The binder covered a largely helical surface of an arylamine N-acetyltransferase from Megamimivirinae, where the N-terminal helix and nearby helical segments presented hydrophobic side chains among polar and charged ones. All structures and binding effects described here were computed by a predictive model, and none was measured in a laboratory.

Target sequence: MLALLQHLMIEFISNHAFSNKDYFTKNNLPDFQPDLIIRKTMTHKYGICMELNYIFCDILQRNGFDSRLIKCYKLNPKTNEFYDIYHLAIIVEISRIKYFVDVGFGEYFVEPVLLVNGKKTGNISVKNIPESCDNYSMYDLLIDSVLILRIVDSAVDVQDINKNYCKFFSSKPCDFPLCRILFERIYNPLTGTFDVVKSTCKL

Starting minibinder, 76 residues: MSLEEIERLYSRFLKFLSPEERKSQRKIMRKNIRAYYGFNKNDPDDEKISDEDLYAIFSFLLLLKALQRFINEESR

Folding the sequences together gives this model.
């Protein structure tokens, strides 16, 4: 199951680009409607984290994986506080072992990340958060000692995703990095790299 | 891809699974094959394909490519 999960990730990220261009062109849907998001992403083969990881989580569930959508937070380096807008990603459990799965980040993630304290997957390190608390586990993912994501292992529903989706598309450039810069990446399995998408970029 | 090739891919993949995983995956494989060949049998001109059916085909085609990659890597 773990090896199939990795191959599903590779096929997905090789055929679907991360792109935030809809923020700049105002081509986004008015809200997060799962059936319309699925059709849009299948047709255009690009999306943001909420679109790509939503679809991939559903594909995993259809194929017998125990998967759930979860929130991740990026650190604002200027304020040392987490951004209010969250990143949507996936936890997959295989034989009671938790793996972080992300097909909607546009870099770093090409295989399931083992969520065990002090373990590495490629160059990605995992740290359990000691103050993790009442009803859920939390993890930090680091690359070269830089915090990339704080993961909260609590399942998220579509209503919460919709709030975050609408917040992202109504955000100002000062509120979030992906509201300032066009970022478009697709995985190249021949080179093992995320490449800049060579499509027409119209801002 | 033919039904025989799809069944061969699944059969090779199942050999790498635990008994519990095999049982679960056989049910999913039968469901996927039935859905995929049901669509191909009924509509060459797409006028009656629902969004759910299109998504099921998409999901299954992604799975088949992943299985082929898995088997190719295990054959090295």
């Amino acid at each position: 199951m773990l090896a199939l999960l990795q191959h599903l990730m590779i096929e997905f990220i090789s055929n679907h680009a991360f792109s935030n261009k809809d923020y700049f062109t105002k081509n986004n849907l008015p809200d997060f409607q799962p059936d319309l998001i699925i059709r849009k992403t299948m047709t255009h083969k690009y999306g943001i984290c909420m679109e790509l990881n939503y679809i991939f989580c559903d594909i995993l569930q259809r194929n017998g994986f125990d998967s759930r959508l979860i929130k991740c937070y990026k650190l604002n380096p200027k304020t040392n506080e987490f951004y209010d807008i969250y990143h949507l990603a996936i936890i997959v459990e295989i034989s009671r072992i938790k793996y972080f799965v992300d097909v909607g980040f546009g870099e770093y993630f090409v295989e399931p990340v083992l969520l065990v304290n002090g373990k590495k997957t490629g160059n990605i390190s995992v740290k359990n958060i000691p103050e993790s608390c009442d009803n859920y586990s939390m993890y930090d993912l680091l690359i070269d000692s830089v915090l990339i994501l704080r993961i909260v292992d609590s399942a998220v529903d579509v209503q919460d995703i919709n709030k975050n989706y609408c917040k992202f598309f109504s955000s100002k450039p000062c509120d979030f990095p992906l509201c300032r810069i066009l970022f478009e990446r697709i995985y190249n399995p021949l080179t093992g790299t995320f490449d800049v998408v060579k499509s027409t970029c119209k801002l | 891809m033919s039904l025989e090739e799809i069944e061969r891919l699944y059969s090779r993949f199942l050999k790498f699974l635990s008994p519990e995983e095999r049982k679960s995956q056989r049910k999913i494989m039968r469901k996927n094959i039935r859905a995929y060949y049901g669509f191909n049998k009924n509509d060459p001109d797409d006028e009656k394909i629902s969004d759910e059916d299109l998504y099921a085909i998409f999901s299954f085609l992604l799975l088949l490519k992943a299985l082929q990659r898995f088997i190719n890597e295990e054959s090295r």

The binder's third helix supplied most of the interface. Its Tyr55 lay against target Ile38, Met42, Ile55, Asp58, Ile59 and Arg62, while its later turns followed the target's N-terminal helix. The second binder helix reached target Met1 and Asn63. Each variant was compared with the parent, the best design up to that point.

## Position 55

Mutating tyrosine 55 to asparagine was predicted to be very harmful. The tyrosine had packed broadly and hydrogen-bonded to target Asp58 and the backbone of target Ile55, whereas the variant could not be placed reliably. Asparagine was probably too small and polar for this patch.

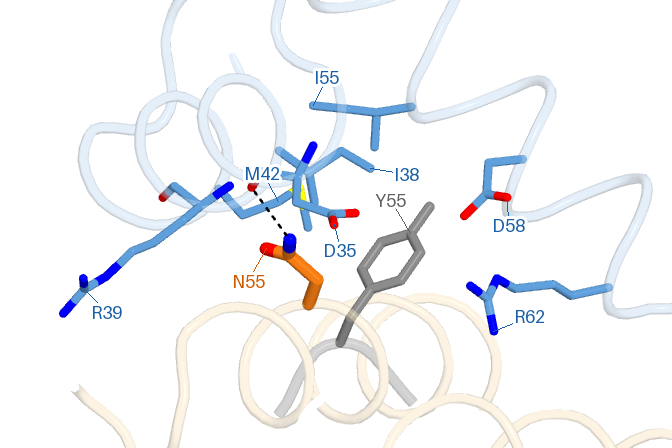
Tyrosine 55 (gray) to asparagine (orange), with target residues including Ile38, Met42 and Asp58 in blue. These views use one predicted model apiece and draw its polar contacts as dashes; the text follows the consensus of the predictions, so the two can differ.

## Position 69

With arginine 69 changed to alanine, the modelled interface improved, and the variant became the parent. This third-helix residue kept its contact with target His7 but gave up a salt bridge to target Glu11. The contacts did not explain the gain, although alanine's preference for helices may have contributed.

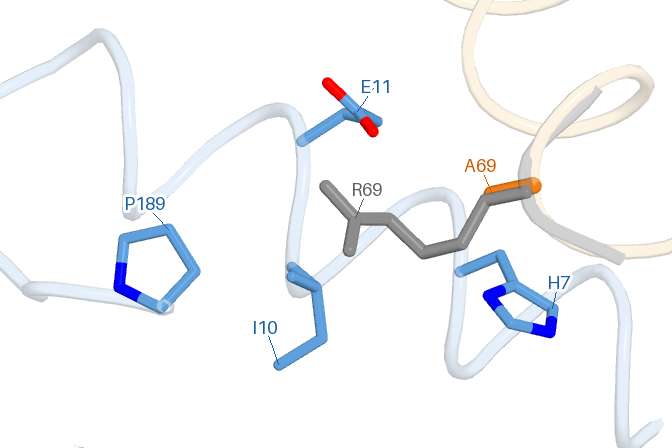
Arginine 69 to alanine, beside target His7 and Glu11.

## Position 69 again

Predicted affinity fell on mutating alanine 69 to threonine. Both residues touched target His7, so the cost may have come from threonine's beta-branched side chain, which suits helices poorly. Alanine was retained.

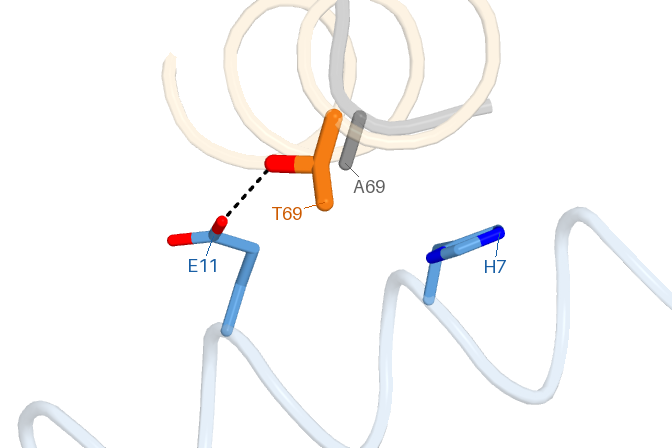
Alanine 69 to threonine, with target His7 and Glu11.

## Positions 45 and 58

Together, aspartate 45 to glycine and phenylalanine 58 to tyrosine were predicted to be helpful, and both were kept. Loop residue 45 had no stable target contact in either form. The ring at 58 stayed against target His16 and Met42, exchanged target Ile59 for Ile55, and gained a hydrogen bond to His16. That bond was a plausible cause, but neither mutation was tested alone.

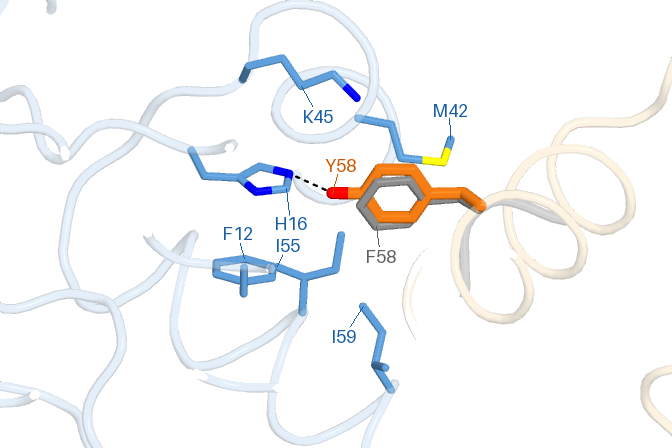
Phenylalanine 58 to tyrosine, among target His16, Met42, Ile55 and Ile59.

## Position 21

Changing glutamate 21 to valine in the second helix made the modelled interface deteriorate sharply. Glutamate had rested against target Met1, while valine only grazed target Gly64. Binder Gln25 and Ile28 lost contacts with target Asn63 as new contacts formed elsewhere, suggesting an unfavorable shift along this edge.

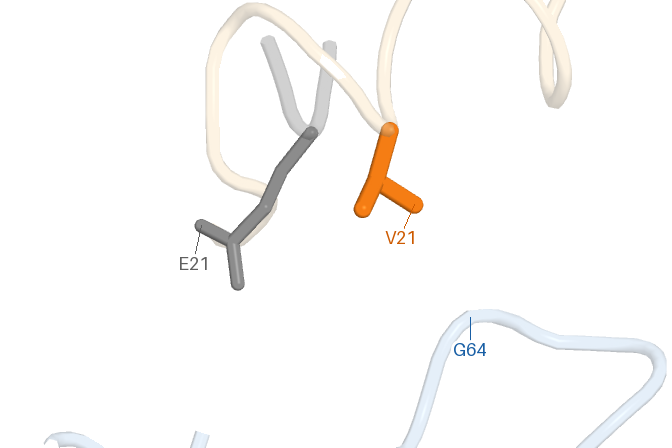
Glutamate 21 to valine near target Gly64, with the parent superimposed on the new pose.

## Positions 65 and 72

Lysine 65 to glycine with asparagine 72 to alanine was predicted to be harmless, and the parent stayed as it was. Glycine nearly abolished the contact with target Glu11, and residue 72 had no persistent partner before or after. The lysine's packing therefore seemed dispensable.

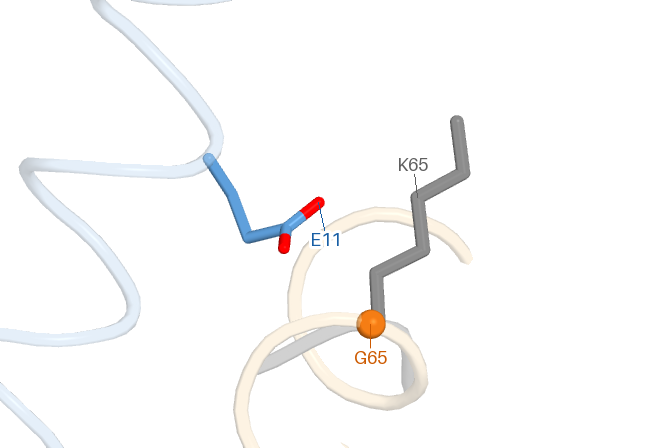
Lysine 65 to glycine, opposite target Glu11.

## Positions 24, 51, 62 and 65

Serine 24 to valine, aspartate 51 to glutamate, leucine 62 to isoleucine and lysine 65 to glycine were combined, and predicted affinity rose. All four entered the parent. Glu51 preserved the salt bridge to target Arg39, and Val24 made no consistent contact. Ile62 kept target Glu11 but lost Leu8, Phe12 and Ile59, while Gly65 scarcely reached Glu11. These reduced contacts offered no clear reason for the gain.

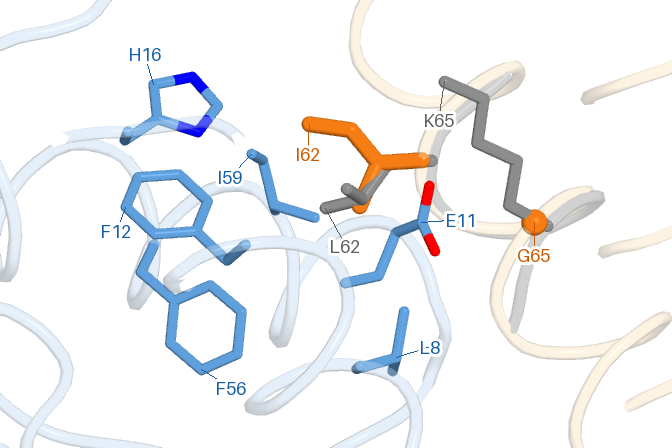
Leucine 62 to isoleucine and lysine 65 to glycine, with target Leu8, Glu11, Phe12 and Ile59.

## Positions 17, 55, 58 and 62

Leucine 17 to methionine, tyrosine 55 to glutamate, tyrosine 58 to glutamine and isoleucine 62 to threonine were jointly predicted to be severely harmful. In the parent, Leu17 had touched target Met1, Ile62 had met target Glu11, and both tyrosines had covered target Met42. No dependable arrangement emerged for the variant, plausibly because smaller polar groups replaced both rings.

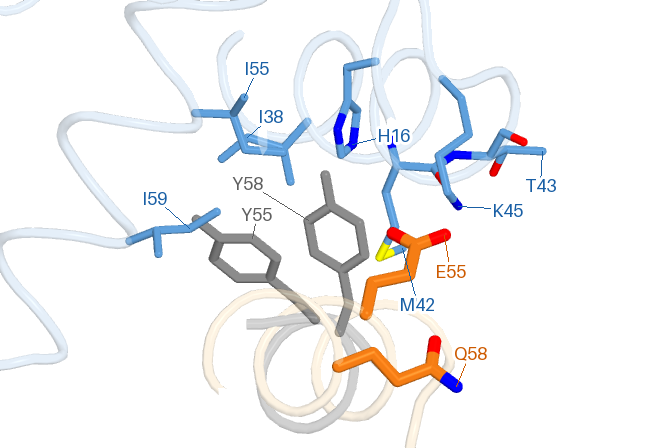
Tyrosine 55 to glutamate and tyrosine 58 to glutamine, overlaid on the parent's pose near target His16, Met42 and Ile55.

## Positions 59 and 66

Predicted affinity fell steeply with serine 59 to leucine and alanine 66 to isoleucine. Ser59 had lightly brushed target Ile59, Arg62 and Asn63, and Ala66 had sat against target His7 and Leu8. The variant's placement was uncertain, perhaps because the larger side chains lacked room.

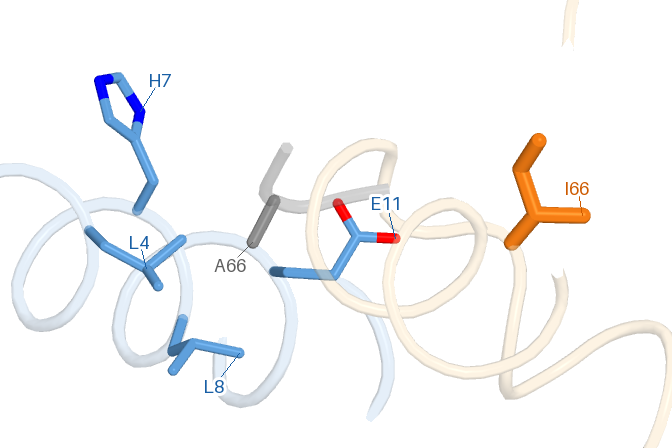
Alanine 66 to isoleucine, overlaid on the parent's pose beside target His7 and Leu8.

## Position 55 again

Tyrosine 55 to tryptophan left predicted affinity essentially unchanged and was not adopted. Tryptophan kept most of the packing and a hydrogen bond to target Asp58, although binder Tyr58 lost touch with target Ile55. Set beside the asparagine result, this suggested a need for a large aromatic side chain.

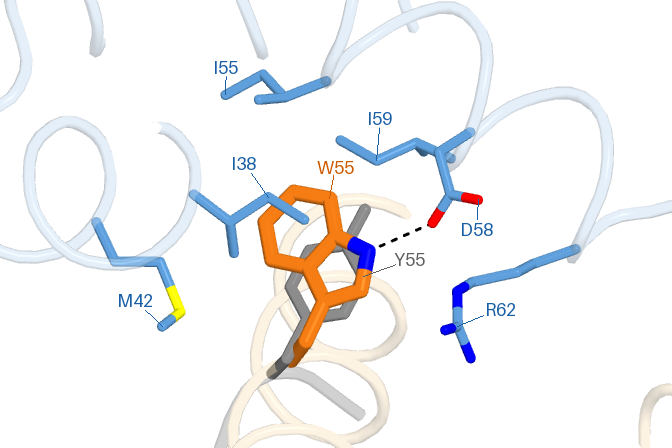
Tyrosine 55 to tryptophan, among target Ile38, Met42, Asp58 and Arg62.

## Positions 17, 21, 66 and 70

After leucine 17 to tryptophan, glutamate 21 to glutamine, alanine 66 to asparagine and phenylalanine 70 to leucine, the modelled interface deteriorated greatly. Trp17 added target Gly64, Asn66 hydrogen-bonded to target His7 and Glu11, and Leu70 traded target His7 for Leu4. However, residue 21 left target Met1, and binder Gln25 and Asn32 lost their hydrogen bonds to target Asn63. The new contacts apparently did not compensate.

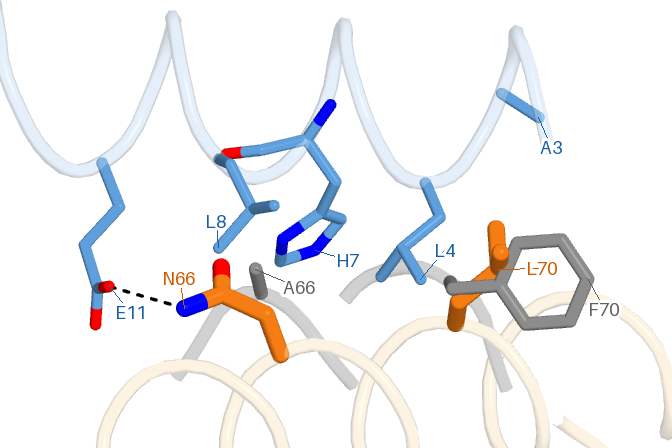
Alanine 66 to asparagine and phenylalanine 70 to leucine, along target Ala3, Leu4, His7 and Glu11.

## Positions 51, 56, 62 and 67

A variant carrying glutamate 51 to arginine, alanine 56 to leucine, isoleucine 62 to valine and leucine 67 to isoleucine showed a large fall in predicted affinity. Residue 51 lost its salt bridge to target Arg39 and met target Pro34 and Asp35 instead, possibly through charge repulsion. Leu56 remained marginal, Val62 gained target Ile59, and Ile67 largely withdrew from target Leu4. Binder Tyr55 also lost its hydrogen bond to target Asp58.

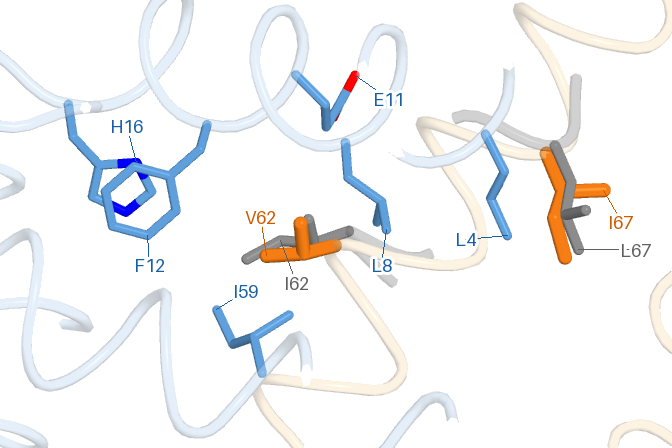
Isoleucine 62 to valine and leucine 67 to isoleucine, with target Leu4, Glu11 and Ile59.

## Positions 54 and 69

Leucine 54 to isoleucine with alanine 69 to valine was predicted to be harmful. Ile54 packed more fully against target Met42, but Val69 hardly reached target His7, and binder Tyr55 shifted from target Asp58 toward Asp35. As with threonine, beta-branching at 69 may have been unfavorable, though its effect was not isolated here.

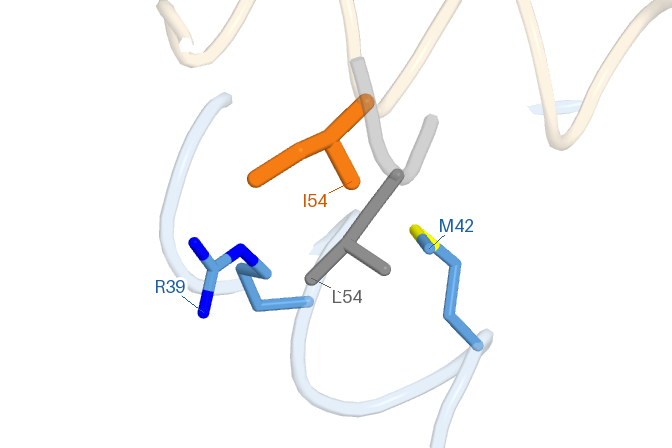
Leucine 54 to isoleucine, near target Arg39 and Met42.

## Positions 56, 67, 70 and 73

With alanine 56 to valine, leucine 67 to tyrosine, phenylalanine 70 to leucine and glutamate 73 to aspartate, the modelled interface deteriorated severely. Val56 still skimmed target Arg62, Tyr67 kept target Leu4, Leu70 added that same leucine, and Asp73 retained the hydrogen bond to target His7. Such similar contacts left the loss unexplained.

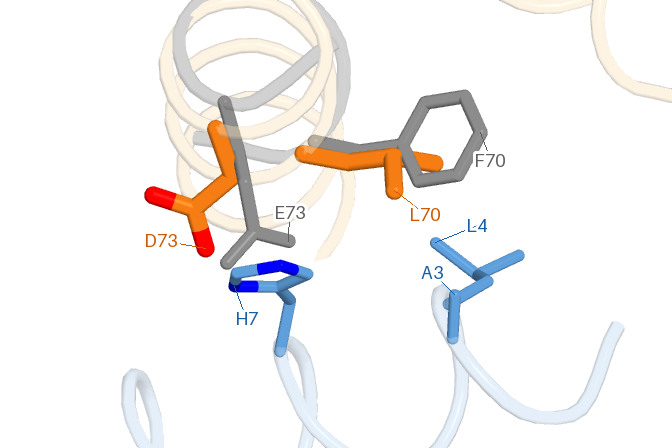
Phenylalanine 70 to leucine and glutamate 73 to aspartate, facing target Ala3, Leu4 and His7.

## Position 54

Leucine 54 to serine was predicted to be harmless, without displacing the parent. Either side chain made only glancing contact with target Met42, so hydrophobic bulk appeared unnecessary here.

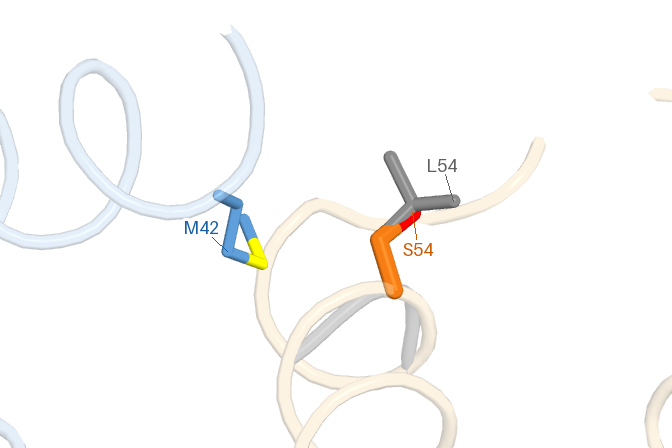
Leucine 54 to serine, beside target Met42.

## Positions 28, 51, 55 and 69

Combining isoleucine 28 to valine, glutamate 51 to aspartate, tyrosine 55 to glutamate and alanine 69 to proline made predicted affinity fall drastically. The parent's residues had spanned the site from target Arg39 to Asn63 and His7, but the variant had no trustworthy placement. Likely causes were a carboxylate replacing the ring near target Asp58 and a proline disrupting the third helix.

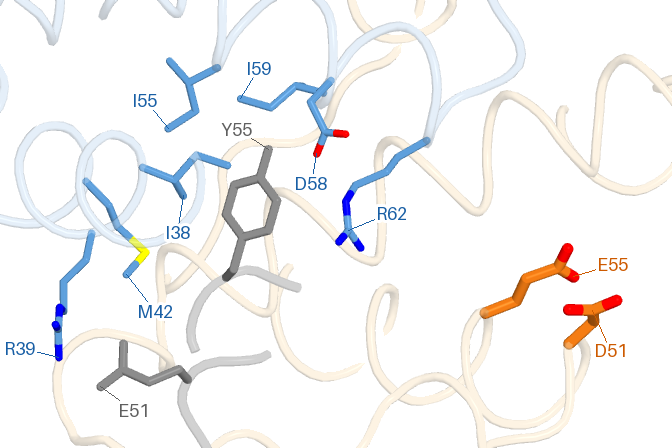
Tyrosine 55 to glutamate and glutamate 51 to aspartate, overlaid on the parent's pose near target Arg39, Met42 and Asp58.

## Positions 28, 29, 54 and 63

Isoleucine 28 to valine, methionine 29 to lysine, leucine 54 to serine and leucine 63 to methionine together improved the modelled interface and were kept. Val28 still touched target Asn63, while Lys29 and Ser54 made little or no contact. Flexible Met63 reached target Leu8 in addition to Leu4 and Asn63, and binder Ser59 regained a hydrogen bond to target Asn63. These additions may have explained the gain, but no single mutation could be credited.

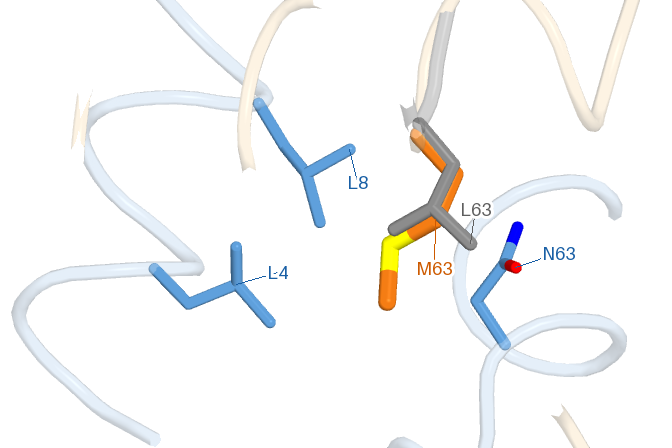
Leucine 63 to methionine, with target Leu4, Leu8 and Asn63.

## What the predictions favored

This last variant was the best overall, with a confidently modelled interface and predicted affinity far above that of the starting design.

Final sequence: MSLEEIERLYSRFLKFLSPEERKVQRKVKRKNIRAYYGFNKNDPGDEKISEEDSYAIYSFLIMLGALQAFINEESR

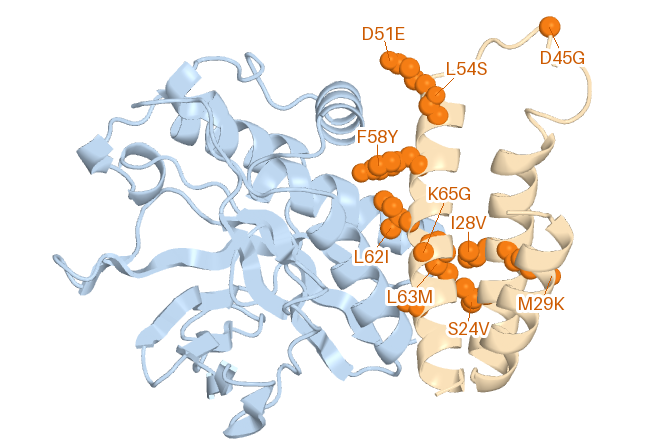
The final complex, with the target pale blue, the binder pale orange and side chains that differ from the start as orange spheres.

The predictions favored a large aromatic residue, tyrosine or tryptophan, at binder position 55, covering the hydrophobic patch and hydrogen-bonding to target Asp58. The best design flanked it with Tyr58 bonded to target His16 and an acidic residue at 51 facing target Arg39. Along the target's N-terminal helix, it placed hydrophobic Met63, Leu67 and Phe70, small alanines at 66 and 69, and Glu73 bonded to target His7. On the second helix, Glu21 met target Met1, while Gln25 and Asn32 hydrogen-bonded to target Asn63. Binder positions 54 and 65 tolerated smaller residues.

The predictions argued directly against asparagine at binder position 55, valine at 21 and threonine at 69. With less certainty, because the mutations came in groups, they also disfavored glutamate at 55, a positive charge at 51, larger residues at 59 and 66, valine or proline at 69, and leucine at 70.